Student: The target is a DUF3757 domain-containing protein from Pseudomonadota.

Target sequence: MYISKKLTVFFSVLSVINTVYAEDHFCPSADLVKKNEKNVQAWENNKLYWQIGYRGWPYAEQIGFDQAFFFPKTHKLDCRYKWINPQQPGTYLWTSVLLSPDANAIVEVSGTNWSKKEDFYNCTSGRPETCAFKIKLKKTP

Starting minibinder: MKKIIRITAAQLNKAQQNMPYSAIPFLPDFAEAFQRLHEENGDAIDKSGFPIVVFTEEEFIEVLKEIAEDYDKPVSEVYKILLKAIFN

Predicted complex (target, then binder):
Amino acid sequence: MYISKKLTVFFSVLSVINTVYAEDHFCPSADLVKKNEKNVQAWENNKLYWQIGYRGWPYAEQIGFDQAFFFPKTHKLDCRYKWINPQQPGTYLWTSVLLSPDANAIVEVSGTNWSKKEDFYNCTSGRPETCAFKIKLKKTP
Amino acid sequence: MKKIIRITAAQLNKAQQNMPYSAIPFLPDFAEAFQRLHEENGDAIDKSGFPIVVFTEEEFIEVLKEIAEDYDKPVSEVYKILLKAIFN
Repeated sequence: MYISKKLTVFFSVLSVINTVYAEDHFCPSADLVKKNEKNVQAWENNKLYWQIGYRGWPYAEQIGFDQAFFFPKTHKLDCRYKWINPQQPGTYLWTSVLLSPDANAIVEVSGTNWSKKEDFYNCTSGRPETCAFKIKLKKTP
Repeated sequence: MKKIIRITAAQLNKAQQNMPYSAIPFLPDFAEAFQRLHEENGDAIDKSGFPIVVFTEEEFIEVLKEIAEDYDKPVSEVYKILLKAIFN
């Protein structure tokens, strides 16, 4: 009985800590994308689900973040990663990693590194942590 | 008289490398459809090892219709942009 009550309080404190970091979200690290480059299922990173849309081929050892895109009409967040094309040195192959859709959430770009274009926003500042976005729940009081 | 559209990952690589600005909204959605269909078709590859998807004309048009609806664009516009990006 006593242990259950203390565990409940401990769990609640951990939830609050996670909420602080959940306000700003970022594209996955290139290393995590590399680990999942052959994974055909959605995968979790920091409580968000991601899936590889297009897998550049052939798979290479070097992969880096390229830029993030946000498409307001579809609410898609597309993180793009690149590596050197082994069949044409001096060119790049790209992989798209898409935030899994959530009908109860709204995606908004965050910070000053996003440029607005006619049909999308893009963030070319060079690292995932410089391309922040927020997820807001659609629930209203 | 079958209209078969064969697309390889090599063509998608080239399309992404030389992506025209107009293709930026559409190519990710097409690439997602490509990956899904590749998995359903048993992970077929060409002789150079690149993933292949073979579309019937109807399958290809249906993918483009879905993309066009999502972006509130004419299907003919999406068709023109993506064919040029993928086959050039």

All structures and outcomes here are computed predictions, not measurements.

Is the binder's Ala9→Ile/Ile24→Met/Asp29→Gly variant worth pursuing?

Tutor: No, it is predicted to bind far worse. In the starting design, Ala9's backbone hydrogen-bonds to target Tyr54, Ile24 rests against target Phe69, Phe71 and Phe120, and Asp29 forms a salt bridge with target Lys76. Glycine cannot supply that charge, but the variant has no reliable placement, and no single substitution can be blamed.

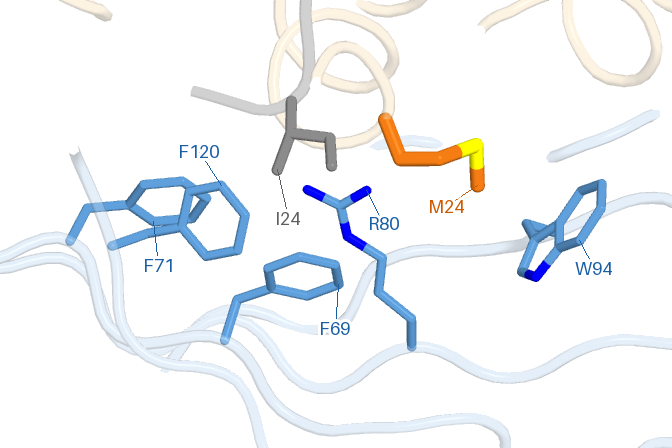
Ile24→Met near target Phe69, Phe71 and Phe120, with the old side chain gray, the new one orange and target residues blue. These views use one predicted model apiece and draw its polar contacts as dashes; the discussion ignores those that don't recur across predictions.

Student: Does Phe50→Leu improve recognition of the target?

Tutor: No, predicted recognition is about the same, so the parent sequence stays. This loop phenylalanine touches target Trp57, Pro58 and Gln87, while leucine makes no lasting contact. The ring apparently contributes little.

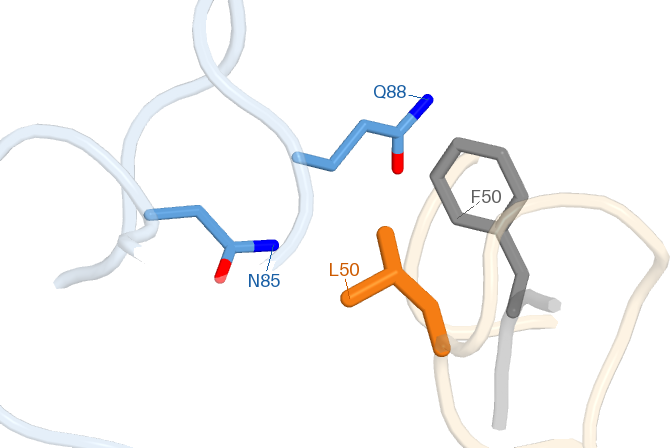
Phe50→Leu with target Asn85 and Gln88, the old binder laid onto the new pose.

Student: Rate Asp70→Trp: helps, hurts, or neutral?

Tutor: It hurts predicted binding. Asp70, in the third helix, lies against target Thr74. A bulky ring may suit that polar spot poorly, though the variant's position is too uncertain to tell.

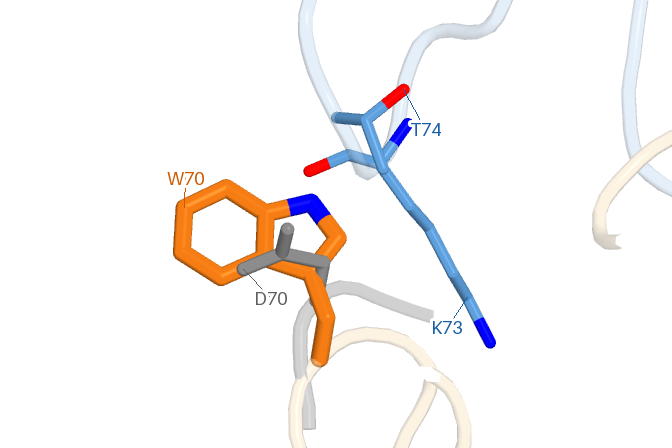
Asp70→Trp beside target Lys73 and Thr74.

Student: How does Pro28→Arg/Glu39→Lys/Tyr71→Ile alter the interaction?

Tutor: The predicted interaction is greatly diminished. In the parent sequence, Pro28 meets target Arg80, Glu39 grazes target Arg55, and Tyr71 hydrogen-bonds to target Lys73 and Thr74. New positive charges near those arginines could be repelled, but no dependable model shows this.

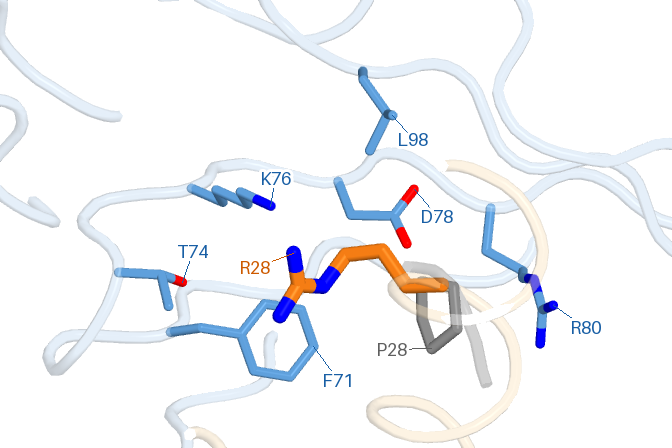
Pro28→Arg near target Phe71, Lys76, Asp78 and Arg80.

Student: In what direction, if any, would Pro25→Asp/Gln35→Asn/Asp72→Lys move binding?

Tutor: Sharply downward, by prediction. Pro25 sits against target Phe71, Gln35 skims the target's Ile52 to Arg55, and Asp72 brushes target Lys73. A charge against an aromatic ring and a lysine beside a lysine are both plausible costs, but the variant's contacts are unresolved.

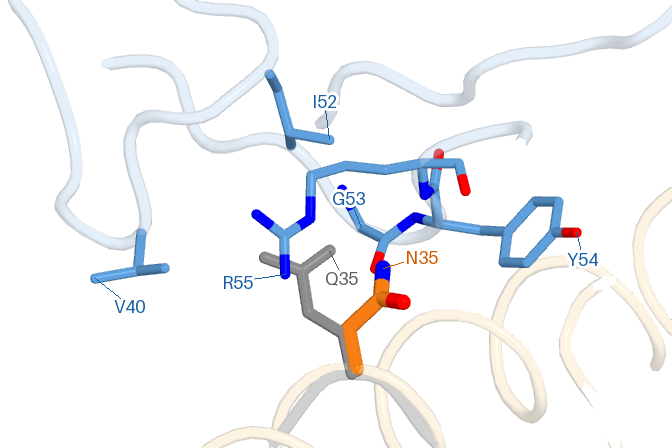
Pro25→Asp's companion substitution Gln35→Asn near target Ile52 to Arg55, the variant laid onto the parent's pose.

Student: Is Ala9→Val worth pursuing?

Tutor: No, it is expected to bind worse, and its placement is uncertain. Ala9, in the first helix, holds target Tyr54 through its backbone. A branched side chain may obstruct that close approach, which would also fit the round with isoleucine there.

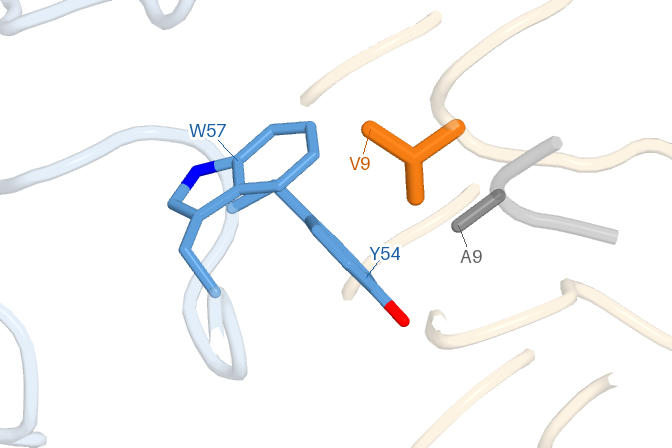
Ala9→Val beside target Tyr54 and Trp57.

Student: Does Ile24→Leu/Asp29→Trp/Phe50→Val improve recognition?

Tutor: No, predicted recognition worsens greatly, with no trustworthy complex. The substitutions reshape the contact with the target's phenylalanine cluster, remove the charge paired with its Lys76, and shrink the residue on its Trp57. Since leucine was tolerated at binder position 50, the other two are likelier suspects.

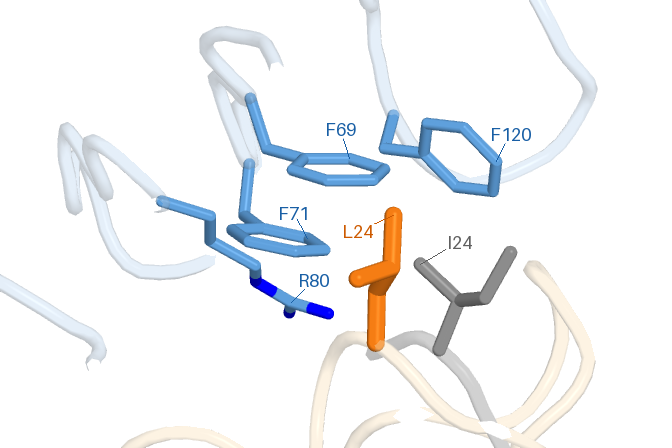
Ile24→Leu near target Phe69, Phe71 and Phe120, the variant laid onto the parent's pose.

Student: Does Pro25→Trp help, hurt, or neither?

Tutor: It hurts in the prediction, and no clear binding position emerges. Proline, early in the second helix, fits against target Phe71. As the aspartate variant also fared poorly, the site may prefer a compact nonpolar residue.

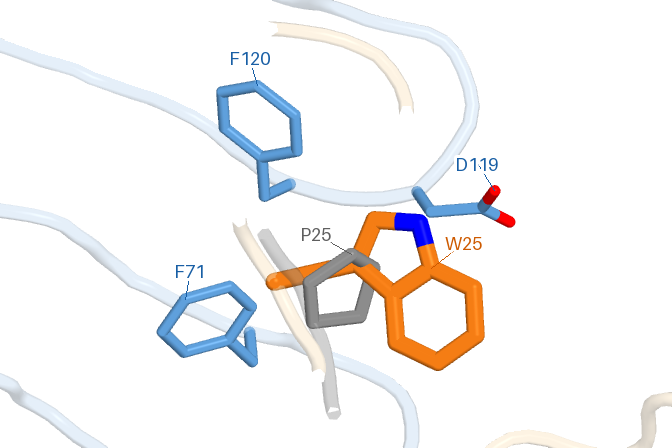
Pro25→Trp near target Phe71, Asp119 and Phe120.

Student: State how Gly49→Phe alters the interaction.

Tutor: The modelled interaction is much diminished. Gly49 only brushes target Trp57, and the variant cannot be placed reliably, so contacts don't explain the loss. Perhaps this binder loop needs a backbone shape that glycine adopts easily.

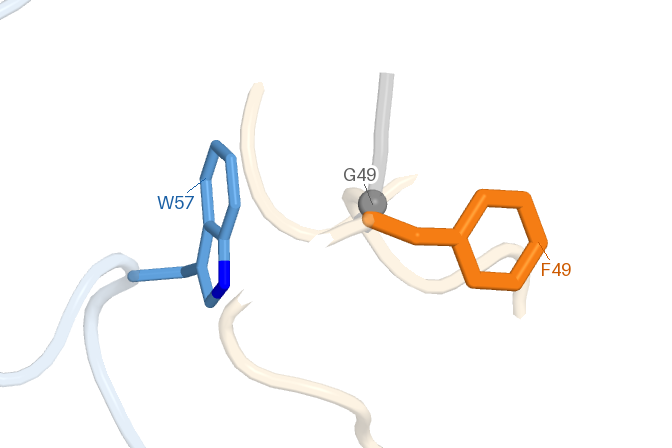
Gly49→Phe beside target Trp57.

Student: Which way, if any, would Ala9→Gly/Tyr21→Glu/Ile24→Val move binding?

Tutor: Strongly upward, by prediction, and this becomes the parent sequence. Gly9 keeps the backbone bond to target Tyr54, Glu21 still touches target Lys117 and Phe120, and Val24 retains the phenylalanine cluster. Binder Asn13 gains a hydrogen bond to target Trp94's backbone, and binder Phe34 reaches target Tyr54. Binder Pro28 trades target Arg80 for Phe71, while binder Phe50 leaves target Gln87.

Smaller residues may let the helices settle closer, and glutamate complements lysine's charge, but the three substitutions share the credit.

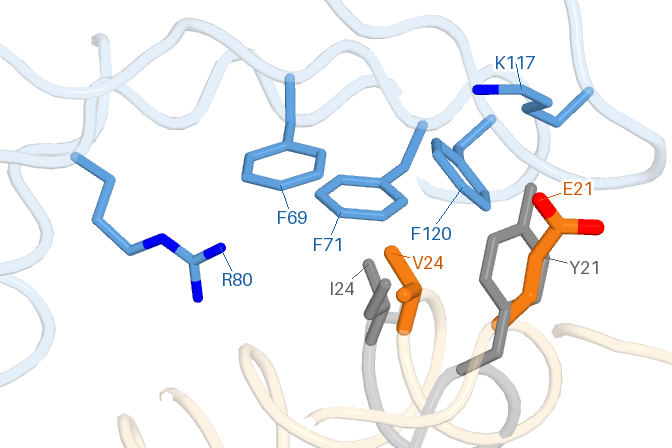
Ile24→Val and Tyr21→Glu near target Phe69, Phe71, Lys117 and Phe120.

Student: Is Leu12→Arg/Gln17→Phe/Tyr71→Asn worth pursuing?

Tutor: No, its predicted binding is worse. Phe17 settles against target Lys82, Tyr92 and Trp94, where glutamine made only glancing contact. However, Arg12 gives up leucine's hold on target Tyr54, and Asn71 swaps tyrosine's packing for a backbone bond to target Lys73. Binder Asn13 also loses target Leu93 and its bond to Trp94. The losses seem to outweigh the new aromatic contact.

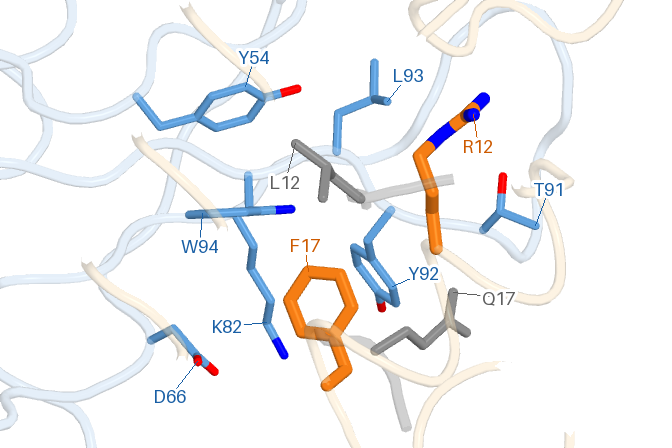
Gln17→Phe and Leu12→Arg near target Tyr54, Lys82, Tyr92 and Trp94.

Student: Does Tyr71→Phe alone improve recognition?

Tutor: No, computed recognition worsens. In this parent sequence, Tyr71 lies against target Lys73, Thr74 and Asp119. Phenylalanine keeps the first two and bonds to Lys73 through its backbone, but misses Asp119. Binder Asn13's bond to target Trp94 also goes. Tyrosine's hydroxyl, the only difference, evidently matters, perhaps by reaching toward the aspartate.

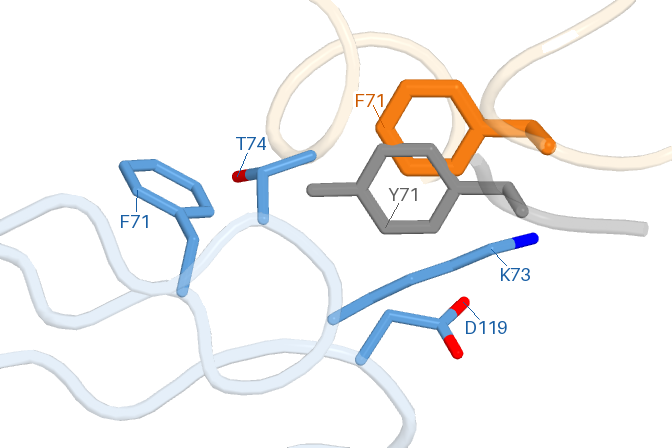
Tyr71→Phe near target Lys73, Thr74 and Asp119.

Student: How would you rate Tyr71→Arg?

Tutor: It hurts predicted binding badly. Arginine could in principle pair with target Asp119, but it removes the ring and brings positive charge near target Lys73. With no credible placement, that explanation is tentative.

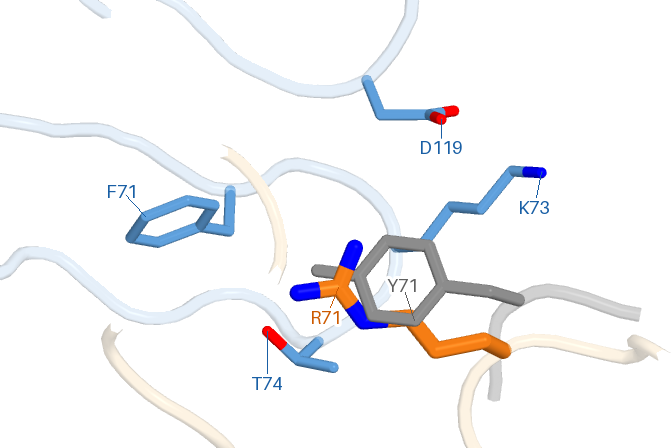
Tyr71→Arg near target Lys73, Thr74 and Asp119, the variant laid onto the parent's pose.

Student: How does Tyr71→Glu alter the interaction?

Tutor: The predicted interaction is diminished. Glutamate makes a backbone bond to target Lys73 but none of tyrosine's packing, and binder Asp70 loses target Thr74. Neither charge replaces tyrosine, suggesting that the site wants both ring and hydroxyl.

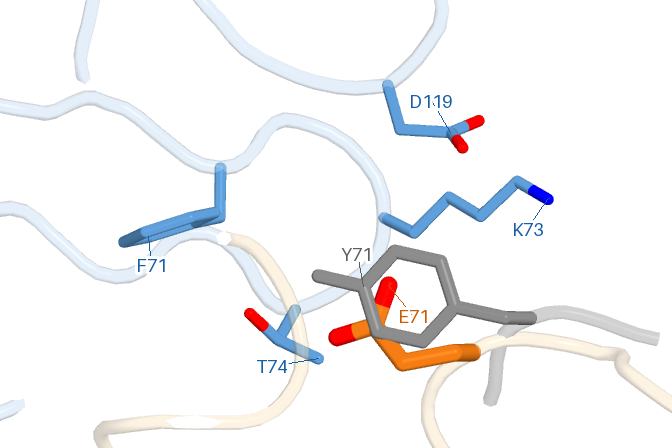
Tyr71→Glu near target Lys73, Thr74 and Asp119.

Student: In what direction would Leu12→Gln/Asp70→Ala/Lys73→Arg move binding, if at all?

Tutor: Far downward in the prediction. Gln12 replaces packing on target Tyr54 with a backbone bond, and Ala70 hardly reaches target Thr74. Arg73 forms a salt bridge with target Asp119, which the lysine only grazed. The binder shifts, gaining some hydrogen bonds but losing those from its Asn13 and Gln35 to the backbone of target Trp94 and Arg55. A new salt bridge need not make up for a disturbed fit.

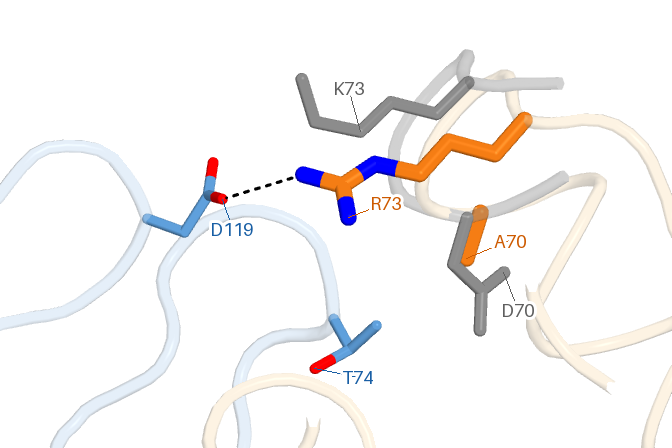
Asp70→Ala and Lys73→Arg near target Thr74 and Asp119.

Student: Is Asp29→Glu worth pursuing?

Tutor: Yes, it is predicted to bind better and becomes the parent sequence. The salt bridge with target Lys76 persists, and binder Arg36 gains a hydrogen bond to target Ile52's backbone. The longer side chain may keep the charge pair while letting the second helix sit more comfortably. Both variants that removed this charge fared poorly, though each carried other substitutions.

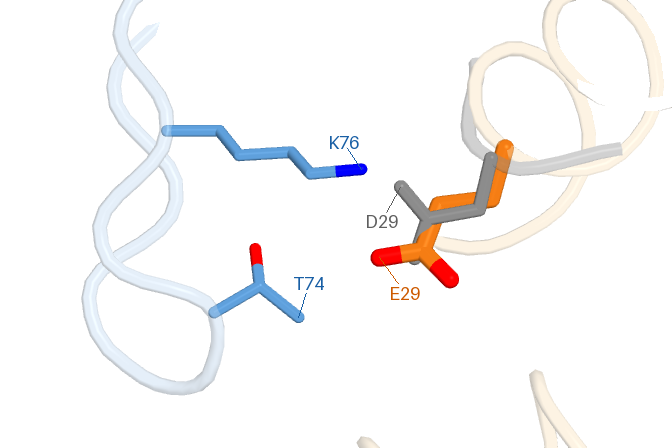
Asp29→Glu beside target Thr74 and Lys76.

Student: Does Pro51→Tyr improve recognition?

Tutor: No, modelled recognition is far worse. Proline rests on target Trp57, whereas tyrosine finds no stable partner. The binder shifts, and although its Lys73 pairs with target Asp119, its Leu12 and Phe34 leave target Tyr54 and its Glu32 leaves target Leu98. Proline's rigidity may hold the loop in a shape that supports those contacts.

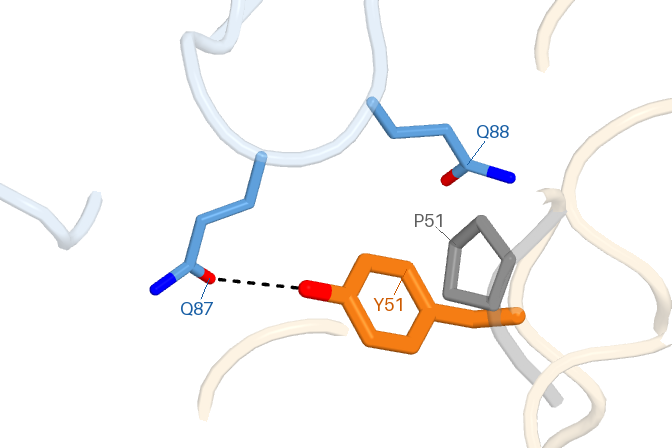
Pro51→Tyr with target Gln87 and Gln88, the old binder laid onto the new pose.

Student: Rate Pro28→Phe: helps, hurts, or neutral?

Tutor: It helps predicted binding and is carried forward. Proline here only skims the target, whereas phenylalanine lies against target Phe69, Phe71, Asp78 and Arg80. It probably fills spare room beside the aromatic cluster, without the charge that arginine brought earlier. Binder Asn13 adds hydrogen bonds to target Tyr54, Gly56 and Trp94. Meanwhile, binder Gln16 loses its bond to target Arg80, and binder Phe50 and Pro51 leave target Pro58 and Trp57, respectively.

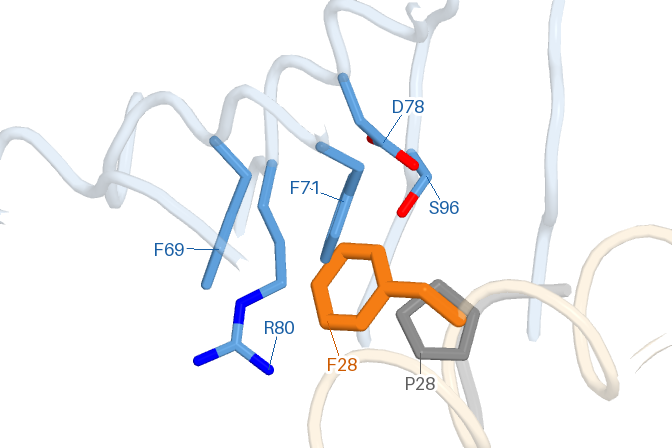
Pro28→Phe near target Phe69, Phe71, Asp78 and Arg80.

Student: Which design is best overall?

Tutor: The one carrying Ala9→Gly/Tyr21→Glu/Ile24→Val/Pro28→Phe/Asp29→Glu. It is predicted to bind far better than the starting design, with a confidently modelled interface.

Final sequence: MKKIIRITGAQLNKAQQNMPESAVPFLFEFAEAFQRLHEENGDAIDKSGFPIVVFTEEEFIEVLKEIAEDYDKPVSEVYKILLKAIFN

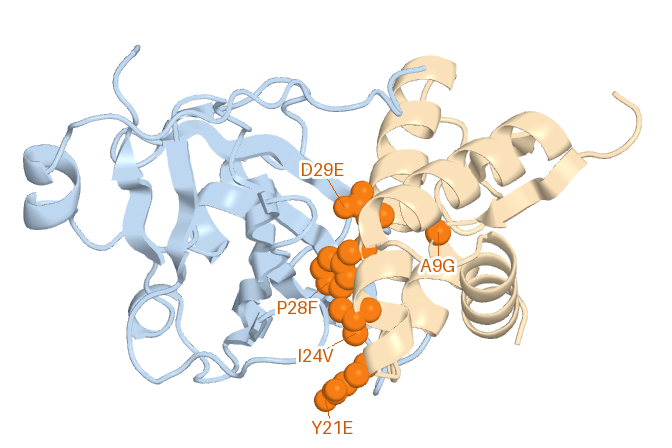
The final complex, with the target pale blue, the binder pale orange and side chains that differ from the start as orange spheres.

Student: What does this target want from a binder?

Tutor: The predictions favor nonpolar cover for the target's Phe69, Phe71 and Phe120, from compact Val24 and Pro25 and a larger ring at binder position 28. Around that patch they favor acidic residues, with binder Glu29 and Glu32 pairing with target Lys76, and binder Glu21 with target Lys117.

Around the target's Tyr54 and Trp94, they favor packing from binder Leu12, Gln16, Ala31 and Phe34, plus hydrogen bonds from Asn13. Binder Gln17, Gln35 and Arg36 add bonds to the target's backbone, though these were never tested alone. Tyrosine is preferred at binder position 71, against target Lys73, Thr74 and Asp119.

They disfavor branching at binder position 9, tryptophan at 25 or 70, and large rings in place of Gly49 or Pro51, while Phe50 tolerates leucine. Losing the acid at 29 or the leucine at 12 also looks unfavorable, although that evidence comes only from combined substitutions.